# Designing a minibinder against a Nitrospira PBS-linker domain-containing protein

Target sequence: MLGISAPCFSEVEAAKEWAPQEVTAILAQSYGQLLMRPMGMEPSSLQKNEADQQRYMVQSGYALQLAKGEKSVKQIVEAIALSSEFNAKWITPHMGTAQTGSAPGVPPVAAPEKAIDSLYCALLGRRVDSVSLASARKDLVSSGFERVIRDVIDGKEYRDRFGDAKVPQVSSEKQAAVGCPQVAL

Starting binder: MTEKEKDELIQEIKKKKGSKASSADLTVVFILLHFLKDIPNVKKLYDKTAKELKKYLPDKIVDKYLKELTQ

Co-folded model of the target and the binder:
């Protein structure tokens, strides 16, 4: 029993340990790409706004995790993509007024396609294709947007383009050129 | 940071962590010291950052940095 369990749990390889300048660059790229804002917080906001203090502490935690090799870049991207801030920027604005049948326990009907498109644009820089959309809609109904986000980041396309060490870098110009939904500011 | 300042930090990390000191520890200390410069007048963030720094540096050294930064 011990030998099989030990390799799976006790020998998880540490991620790369990034130098200070690399940590800063990775976080600047992640926050810019995924949250469309610079990393960091205004000192006056930190003095008076508890939400900004929490955002700063979360960001500081990511920096330490990258430096210590406790998390890969992919894991930091995933954490940001699962945050309420990401949801508010990329998902919630695009859930649409076409949500019919939103009674308790009944998933939205046909409304989430723009939100799924937005998610693909944020993470992959392209619009969702019809096959992926059908799969994402099914997973959304059964498991929510968190499952859809994880499926994209753990998927083959993401892995082939970014691996576990690169931040998705998709300019707003490229997103517009492929018809991506506009992201709420 | 000068090479002299970097070497002094490495020596202080080694005093705290002994043979387990690593290059990642220096990176962590550098990042945490930079955070202290970025978070003026927010005592809760200072205290949390100081607590983390004390995992890598002797308490006396951390307290000295905090005193210098709050003046």
């Amino acid at each position: 029993m011990l030998g099989i369990s030990a390799p799976c749990f006790s020998e998880v390889e540490a991620a790369k340990e990034w130098a200070p300048q690399e940590v800063t660059a990775i976080l600047a790229q992640s926050y810019g790409q995924l949250l469309m804002r610079p990393m960091g917080m205004e000192p006056s906001s930190l003095q008076k706004n508890e939400a900004d203090q929490q955002r700063y502490m979360v960001q500081s935690g990511y920096a330490l995790q990258l430096a210590k090799g406790e998390k890969s870049v992919k894991q930091i991207v995933e954490a940001i993509a699962l945050s309420s801030e990401f949801n508010a920027k990329w998902i919630t604005p695009h859930m649409g007024t076409a949500q019919t049948g939103s009674a308790p326990g009944v998933p939205p009907v046909a409304a989430p396609e723009k939100a799924i498109d937005s998610l693909y644009c944020a993470l992959l820089g392209r619009r969702v294709d019809s096959v992926s959309l059908a799969s994402a809609r099914k997973d959304l109904v059964s498991s929510g947007f968190e499952r859809v986000i994880r499926d994209v980041i753990d998927g083959k396309e993401y892995r082939d383009r970014f691996g576990d060490a690169k931040v998705p870098q998709v300019s707003s110009e490229k997103q517009a050129a492929v018809g991506c939904p506009q992201v709420a500011l | 940071m000068t090479e002299k300042e970097k070497d002094e930090l490495i020596q202080e990390i080694k005093k705290k962590k002994g043979s387990k000191a690593s290059s990642a520890d220096l990176t962590v200390v550098f990042i945490l010291l930079h955070f202290l410069k970025d978070i003026p007048n927010v005592k809760k963030l200072y205290d949390k950052t100081a607590k983390e720094l004390k995992k890598y540096l002797p308490d006396k050294i951390v307290d000295k940095y905090l005193k210098e930064l709050t003046q």

All structures here were computer models, and every binding outcome was predicted from them rather than measured.

## Step 1: L to F at position 45

The binder's L45, in its third helix, rested against target Q53 and M57. With F substituted, the target was predicted to be held more weakly. No reliable complex emerged, perhaps because the phenyl ring fitted poorly there, and the starting design remained the current lead.

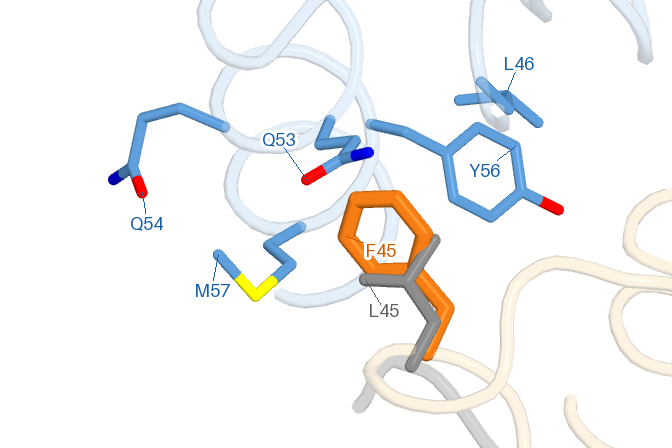
L to F at position 45 near target Q53 and M57, with the old side chain gray, the new one orange and target residues blue. Each close-up shows one of several predicted models, with close polar atoms joined by dashes; the text counts only contacts that most of the models share.

## Step 2: F to Y at position 30

F30, in the binder's second helix, lay against target P20. With Y in place, modelled binding was about the same, so the mutation was not kept. Y30 preserved the contact, as either aromatic ring can cover a proline.

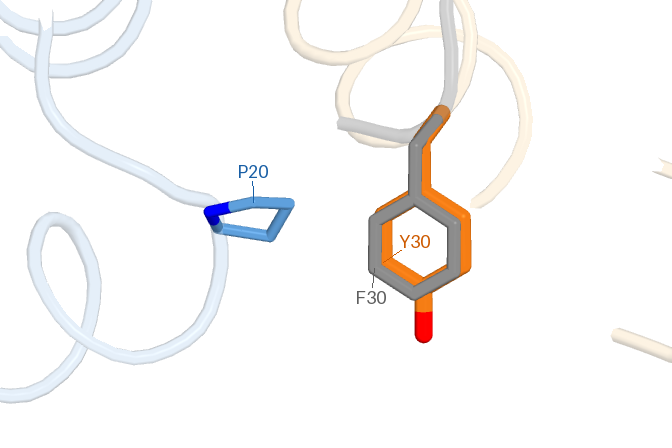
F to Y at position 30, beside target P20.

## Step 3: P to F at position 40, V to K at 42, K to M at 48

In the binder's loop, P40 grazed target P43 and Q47, and V42 leaned on Q47; K48, in the third helix, met target M57. With these mutations, predicted binding appeared diminished. The model found no dependable pose, leaving the cause unresolved.

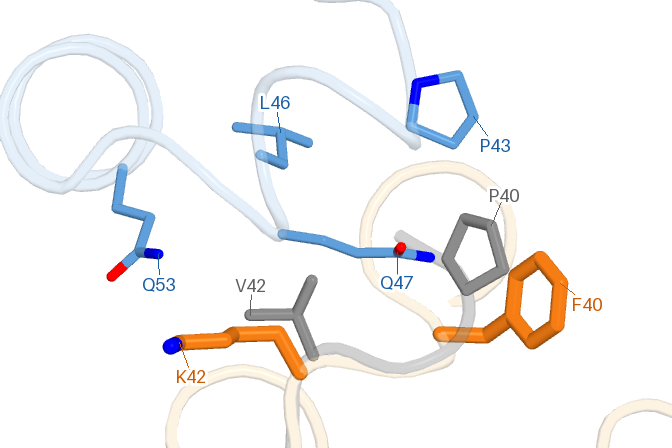
P to F at position 40 and V to K at 42, near target P43, L46, Q47 and Q53.

## Step 4: F to M at position 35

The binder's F35, in the second helix, touched target S60. Computationally, the M variant bound far more favorably and became the current lead. M35 reached target Y56 as well as S60, suggesting that a flexible, nonpolar chain followed this surface better than a rigid ring.

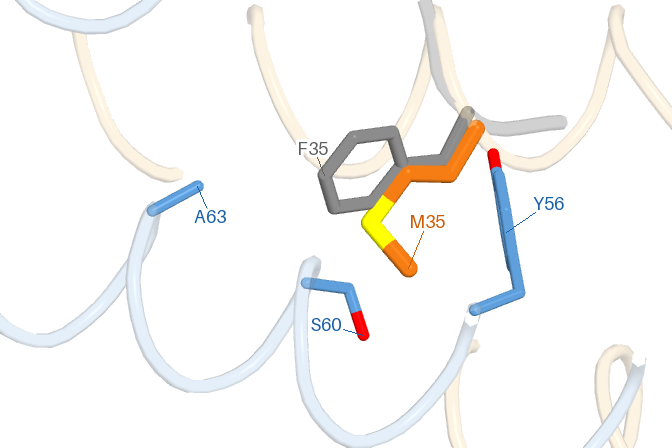
F to M at position 35, with target Y56, S60 and A63.

## Step 5: A to L at position 24

A24, early in the binder's second helix, sat against target E17. Checked in silico, L looked like a large downgrade. No convincing complex formed; the larger side chain may have crowded a close approach to the target's loop.

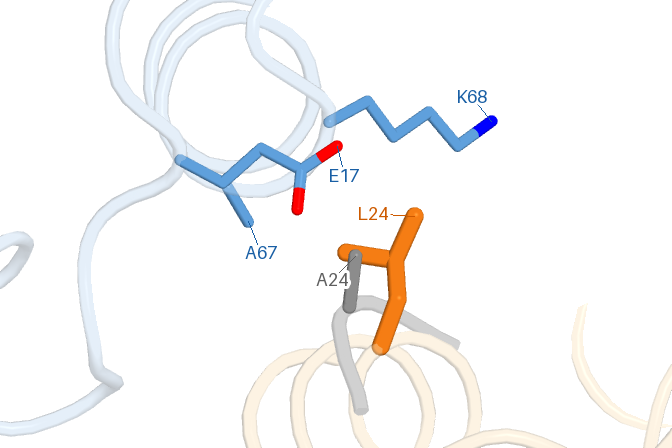
A to L at position 24, near target E17, A67 and K68.

## Step 6: T to A at position 27, E to V at 52

The binder's T27 nestled against target A19, P20 and A67, while E52, in the third helix, formed a salt bridge with target K68. The model expected binding to fall sharply. It gave no trustworthy pose. Lost packing, lost charge pairing or both could have been responsible.

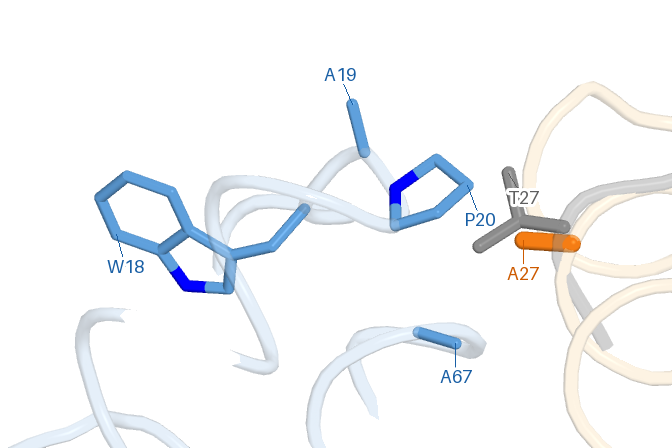
T to A at position 27, laid onto the earlier pose near target W18, A19, P20 and A67.

## Step 7: V to S at position 42

In the current lead, V42 contacted target Q47 and Q53. With S substituted, the predicted hold on the target was much weaker. The binder could not be placed with confidence, suggesting that small, polar serine could not replace valine's nonpolar packing.

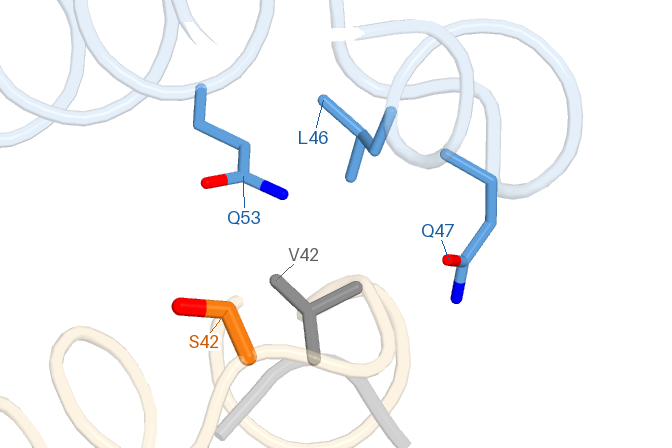
V to S at position 42, near target L46, Q47 and Q53.

## Step 8: F to Y at position 30, H to Q at 34, I to L at 39

Along the binder's second helix, F30 covered target P20, H34 had no consistent partner, and I39 only brushed target L46. With these mutations in place, the binder was predicted to bind far better, and it became the current lead.

Y30 stayed on P20, Q34 skimmed target Y56, and L39 settled against that tyrosine. Elsewhere, binder S23 gained a hydrogen bond to target E17, T27 gained one to the target's W18 backbone, and V28 reached target A67, while V42 left Q47. The helix may have seated better overall. Y30 alone had been neutral, which pointed toward the other two mutations without separating them.

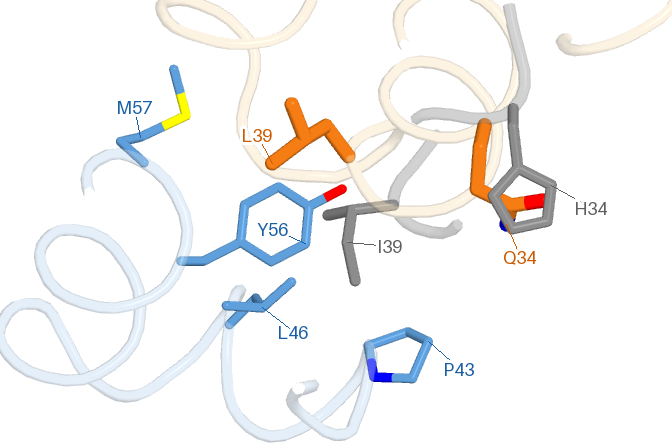
H to Q at position 34 and I to L at 39, with target P43, L46, Y56 and M57.

## Step 9: K to R at position 17, V to N at 42

K17, in the binder's first helix, made no lasting target contact; V42 now lay against target L46 and Q53. With both mutations, modelled binding appeared reduced. R17 remained unengaged, and N42 hydrogen-bonded to Q53 but lost L46. That bond probably did not repay the lost packing, although R17 was not tested separately.

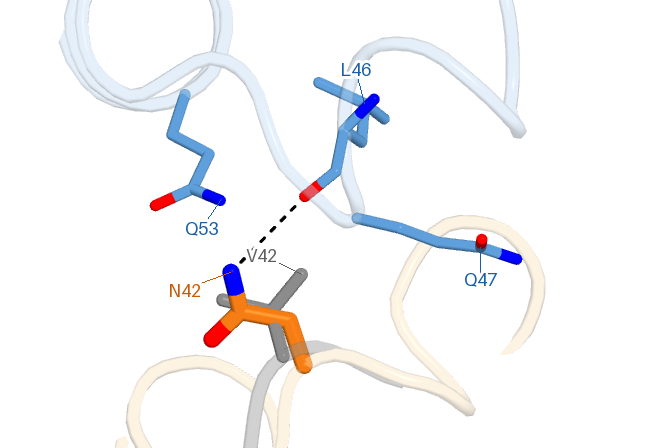
V to N at position 42, with target L46, Q47 and Q53.

## Step 10: L to V at position 45

The binder's L45 still spanned target Q53 and M57. Computationally, the V variant compared unfavorably with the current lead. V45 touched only M57, and binder V42 lost target L46, so valine was probably too short for this site.

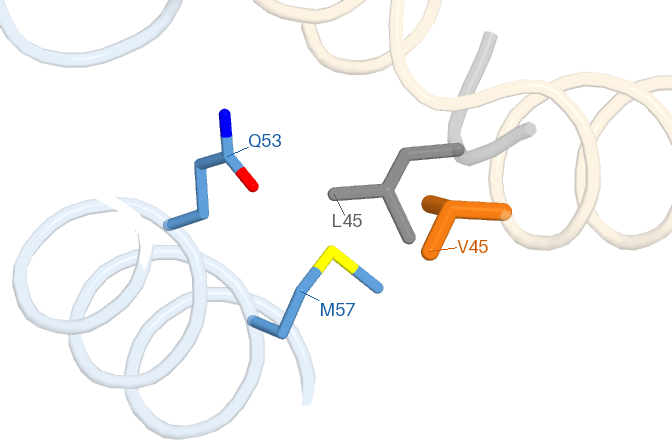
L to V at position 45, beside target Q53 and M57.

## Step 11: L to K at position 32, E to K at 52

L32, in the binder's second helix, met target L64, and E52 paired with target K68. In silico, the two lysines looked like a major setback. No credible pose remained. Either could have hurt: one put charge against a nonpolar patch, and the other set like charges together.

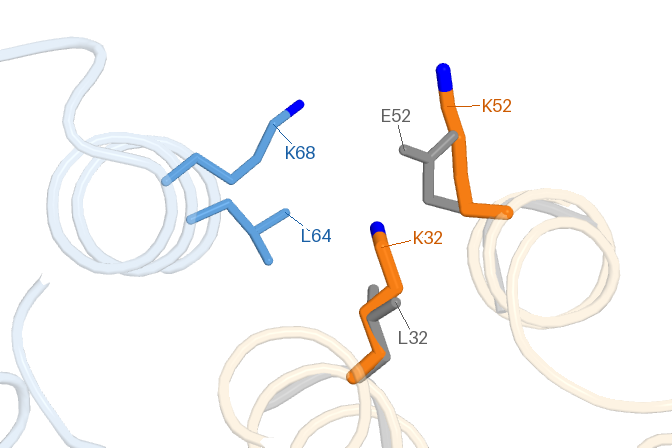
L to K at position 32 and E to K at 52, near target L64 and K68.

## Step 12: P to K at position 40, L to H at 45

The binder's P40 had no steady partner, while L45 bridged target Q53 and M57. The model expected binding to rise, and this variant became the current lead. K40 stayed clear of the target, H45 kept both contacts, and binder L39 gained target M57. Histidine, smaller and more polar than phenylalanine but longer than valine, may have suited this mixed surface. Replacing proline could equally have let the loop adjust.

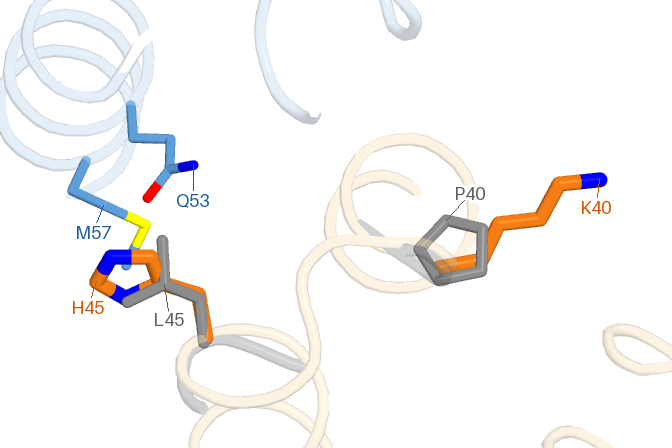
P to K at position 40 and L to H at 45, with target Q53 and M57.

## Step 13: V to M at position 28, D to H at 38, V to L at 42

In the binder's second helix, V28 touched target K68, and D38 both lay against and hydrogen-bonded to target Y56. V42 met target L46 and Q53. With these mutations, the target was predicted to be held far more weakly. Yet those contacts all survived, with M28 adding target L64 and H38 adding target P43. The contacts did not explain the decline.

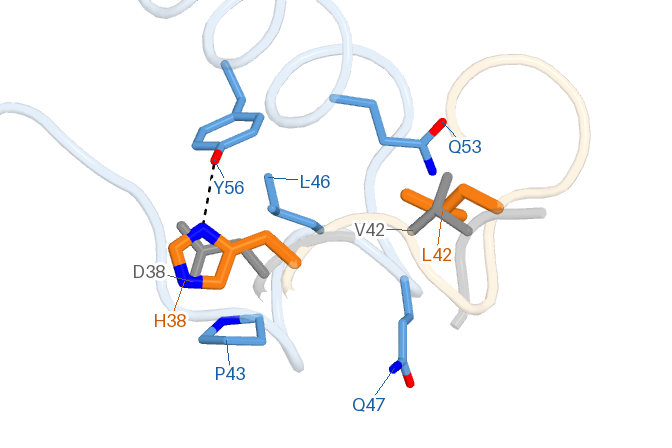
D to H at position 38 and V to L at 42, near target P43, L46, Q53 and Y56.

## Step 14: T to S at position 27, I to V at 31

The binder's T27 adjoined target A19, P20 and A67, and I31 covered target A63 and L64. With both shortened, modelled binding was roughly unchanged, and the current lead stood. S27 touched P20 and hydrogen-bonded to the target's W18 backbone, V31 kept both partners, and binder M35 traded target Y56 for L64. Retaining a hydroxyl and a branched nonpolar group apparently sufficed.

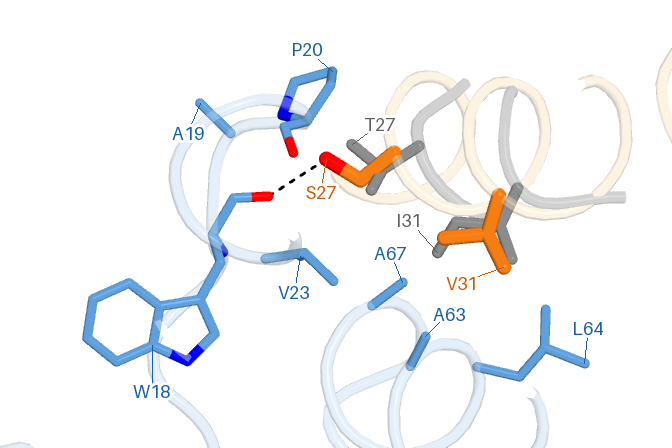
T to S at position 27 and I to V at 31, with target W18, P20, A63 and L64.

## Step 15: M to W at position 35, N to L at 41, V to D at 42

The binder's M35 lay across target Y56, M57 and S60. In the loop, N41 touched target Q47, and V42 met target L46 and Q53. With these mutations, predicted binding appeared greatly diminished. The model settled on no reliable arrangement. A bulky ring at 35 and a charge at 42 were both plausible causes, but none of the three was isolated.

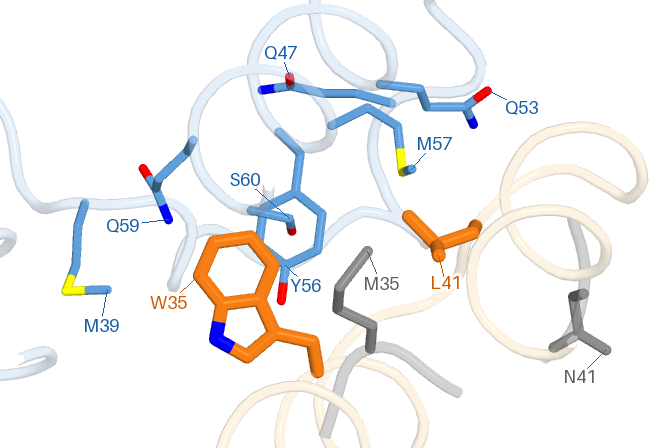
M to W at position 35 and N to L at 41, near target Q47, Y56, M57 and S60.

## Step 16: D to F at position 38

The binder's D38 touched target Y56 and shared a hydrogen bond with it. Computationally, the F variant bound comparably to the current lead and was not adopted. F38 spread over target M41, P43, L46 and Y56, so broader packing may have just offset the lost bond.

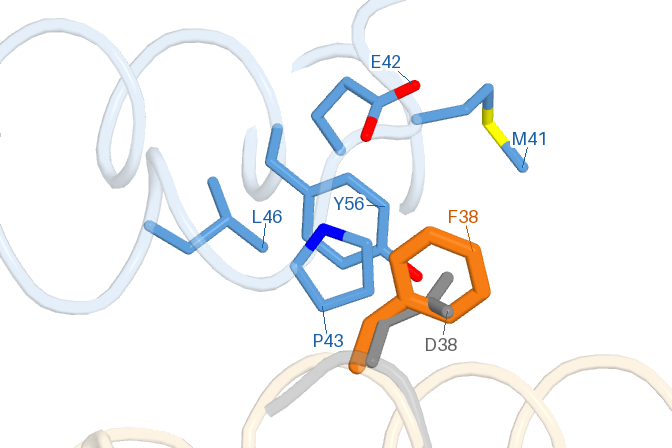
D to F at position 38, with target M41, P43, L46 and Y56.

## Step 17: V to T at position 28, Q to E at 34

The binder's V28 rested on target K68, and Q34 lightly touched target Y56. In silico, this pair looked like a steep downgrade. No dependable complex resulted. A new hydroxyl at 28 or a new charge at 34 may have been costly to shield from water.

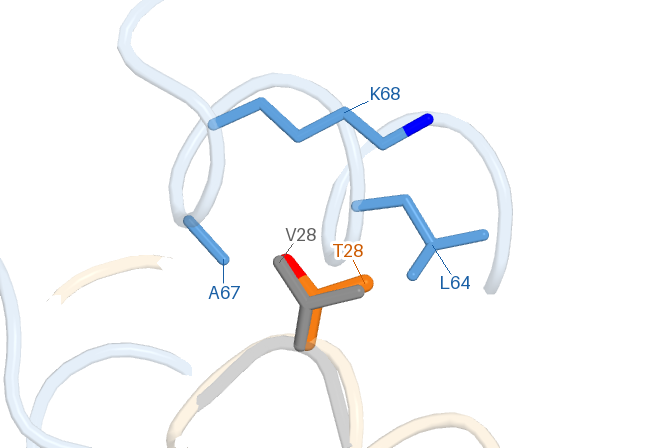
V to T at position 28, laid onto the earlier pose near target L64, A67 and K68.

## Step 18: A to F at position 24, V to N at 42

The binder's A24 abutted target E17, and V42 lay on target L46 and Q53. The model expected binding to drop steeply. The pose shifted: F24 only grazed target A28 and M39, N42 had no stable partner, and binder L39 lost target M57. Bulk at 24 may have dislodged the binder, though N42 had also appeared in an earlier setback.

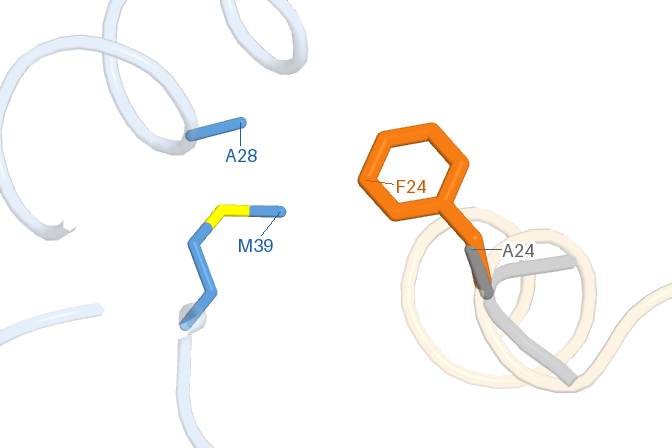
A to F at position 24 near target A28 and M39, with the old binder laid onto the new pose.

## What the predictions favor

The best design came from step 12. It carried Y30, Q34, M35, L39, K40 and H45, had a confidently modelled interface, and was predicted to bind far better than the starting design.

Final binder: MTEKEKDELIQEIKKKKGSKASSADLTVVYILLQMLKDLKNVKKHYDKTAKELKKYLPDKIVDKYLKELTQ

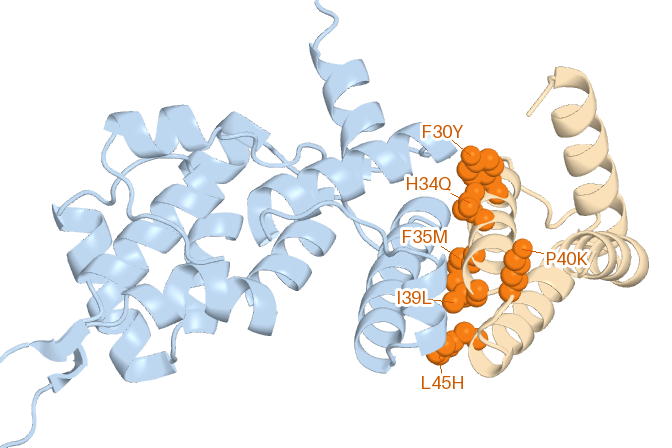
The final complex, with the target pale blue, the binder pale orange and the changed side chains as orange spheres.

The predictions favored a largely nonpolar face on the binder's second helix. They suggested a small residue at 24 against target E17, T or S at 27 near target W18 and P20, and an aromatic ring at 30 over P20. The binder's V28, I31 and L32 covered target A63, L64 and K68, with V tolerated at 31 alongside S27.

Around target Y56, M57 and S60, flexible M at binder position 35 gave the clearest single predicted gain. L39 and H45 contributed contacts there but arrived with other mutations, and position 38 accepted D or F. Binder V42, against target L46 and Q53, appeared worth preserving, since every variant replacing it fared worse.

The predictions argued against bulk at binder position 24, large rings at 35, polar residues at 42, and F or V at 45. More tentatively, they discouraged added polarity at 28 and 32, negative charge at 34, and removing the acidic E52 opposite target K68.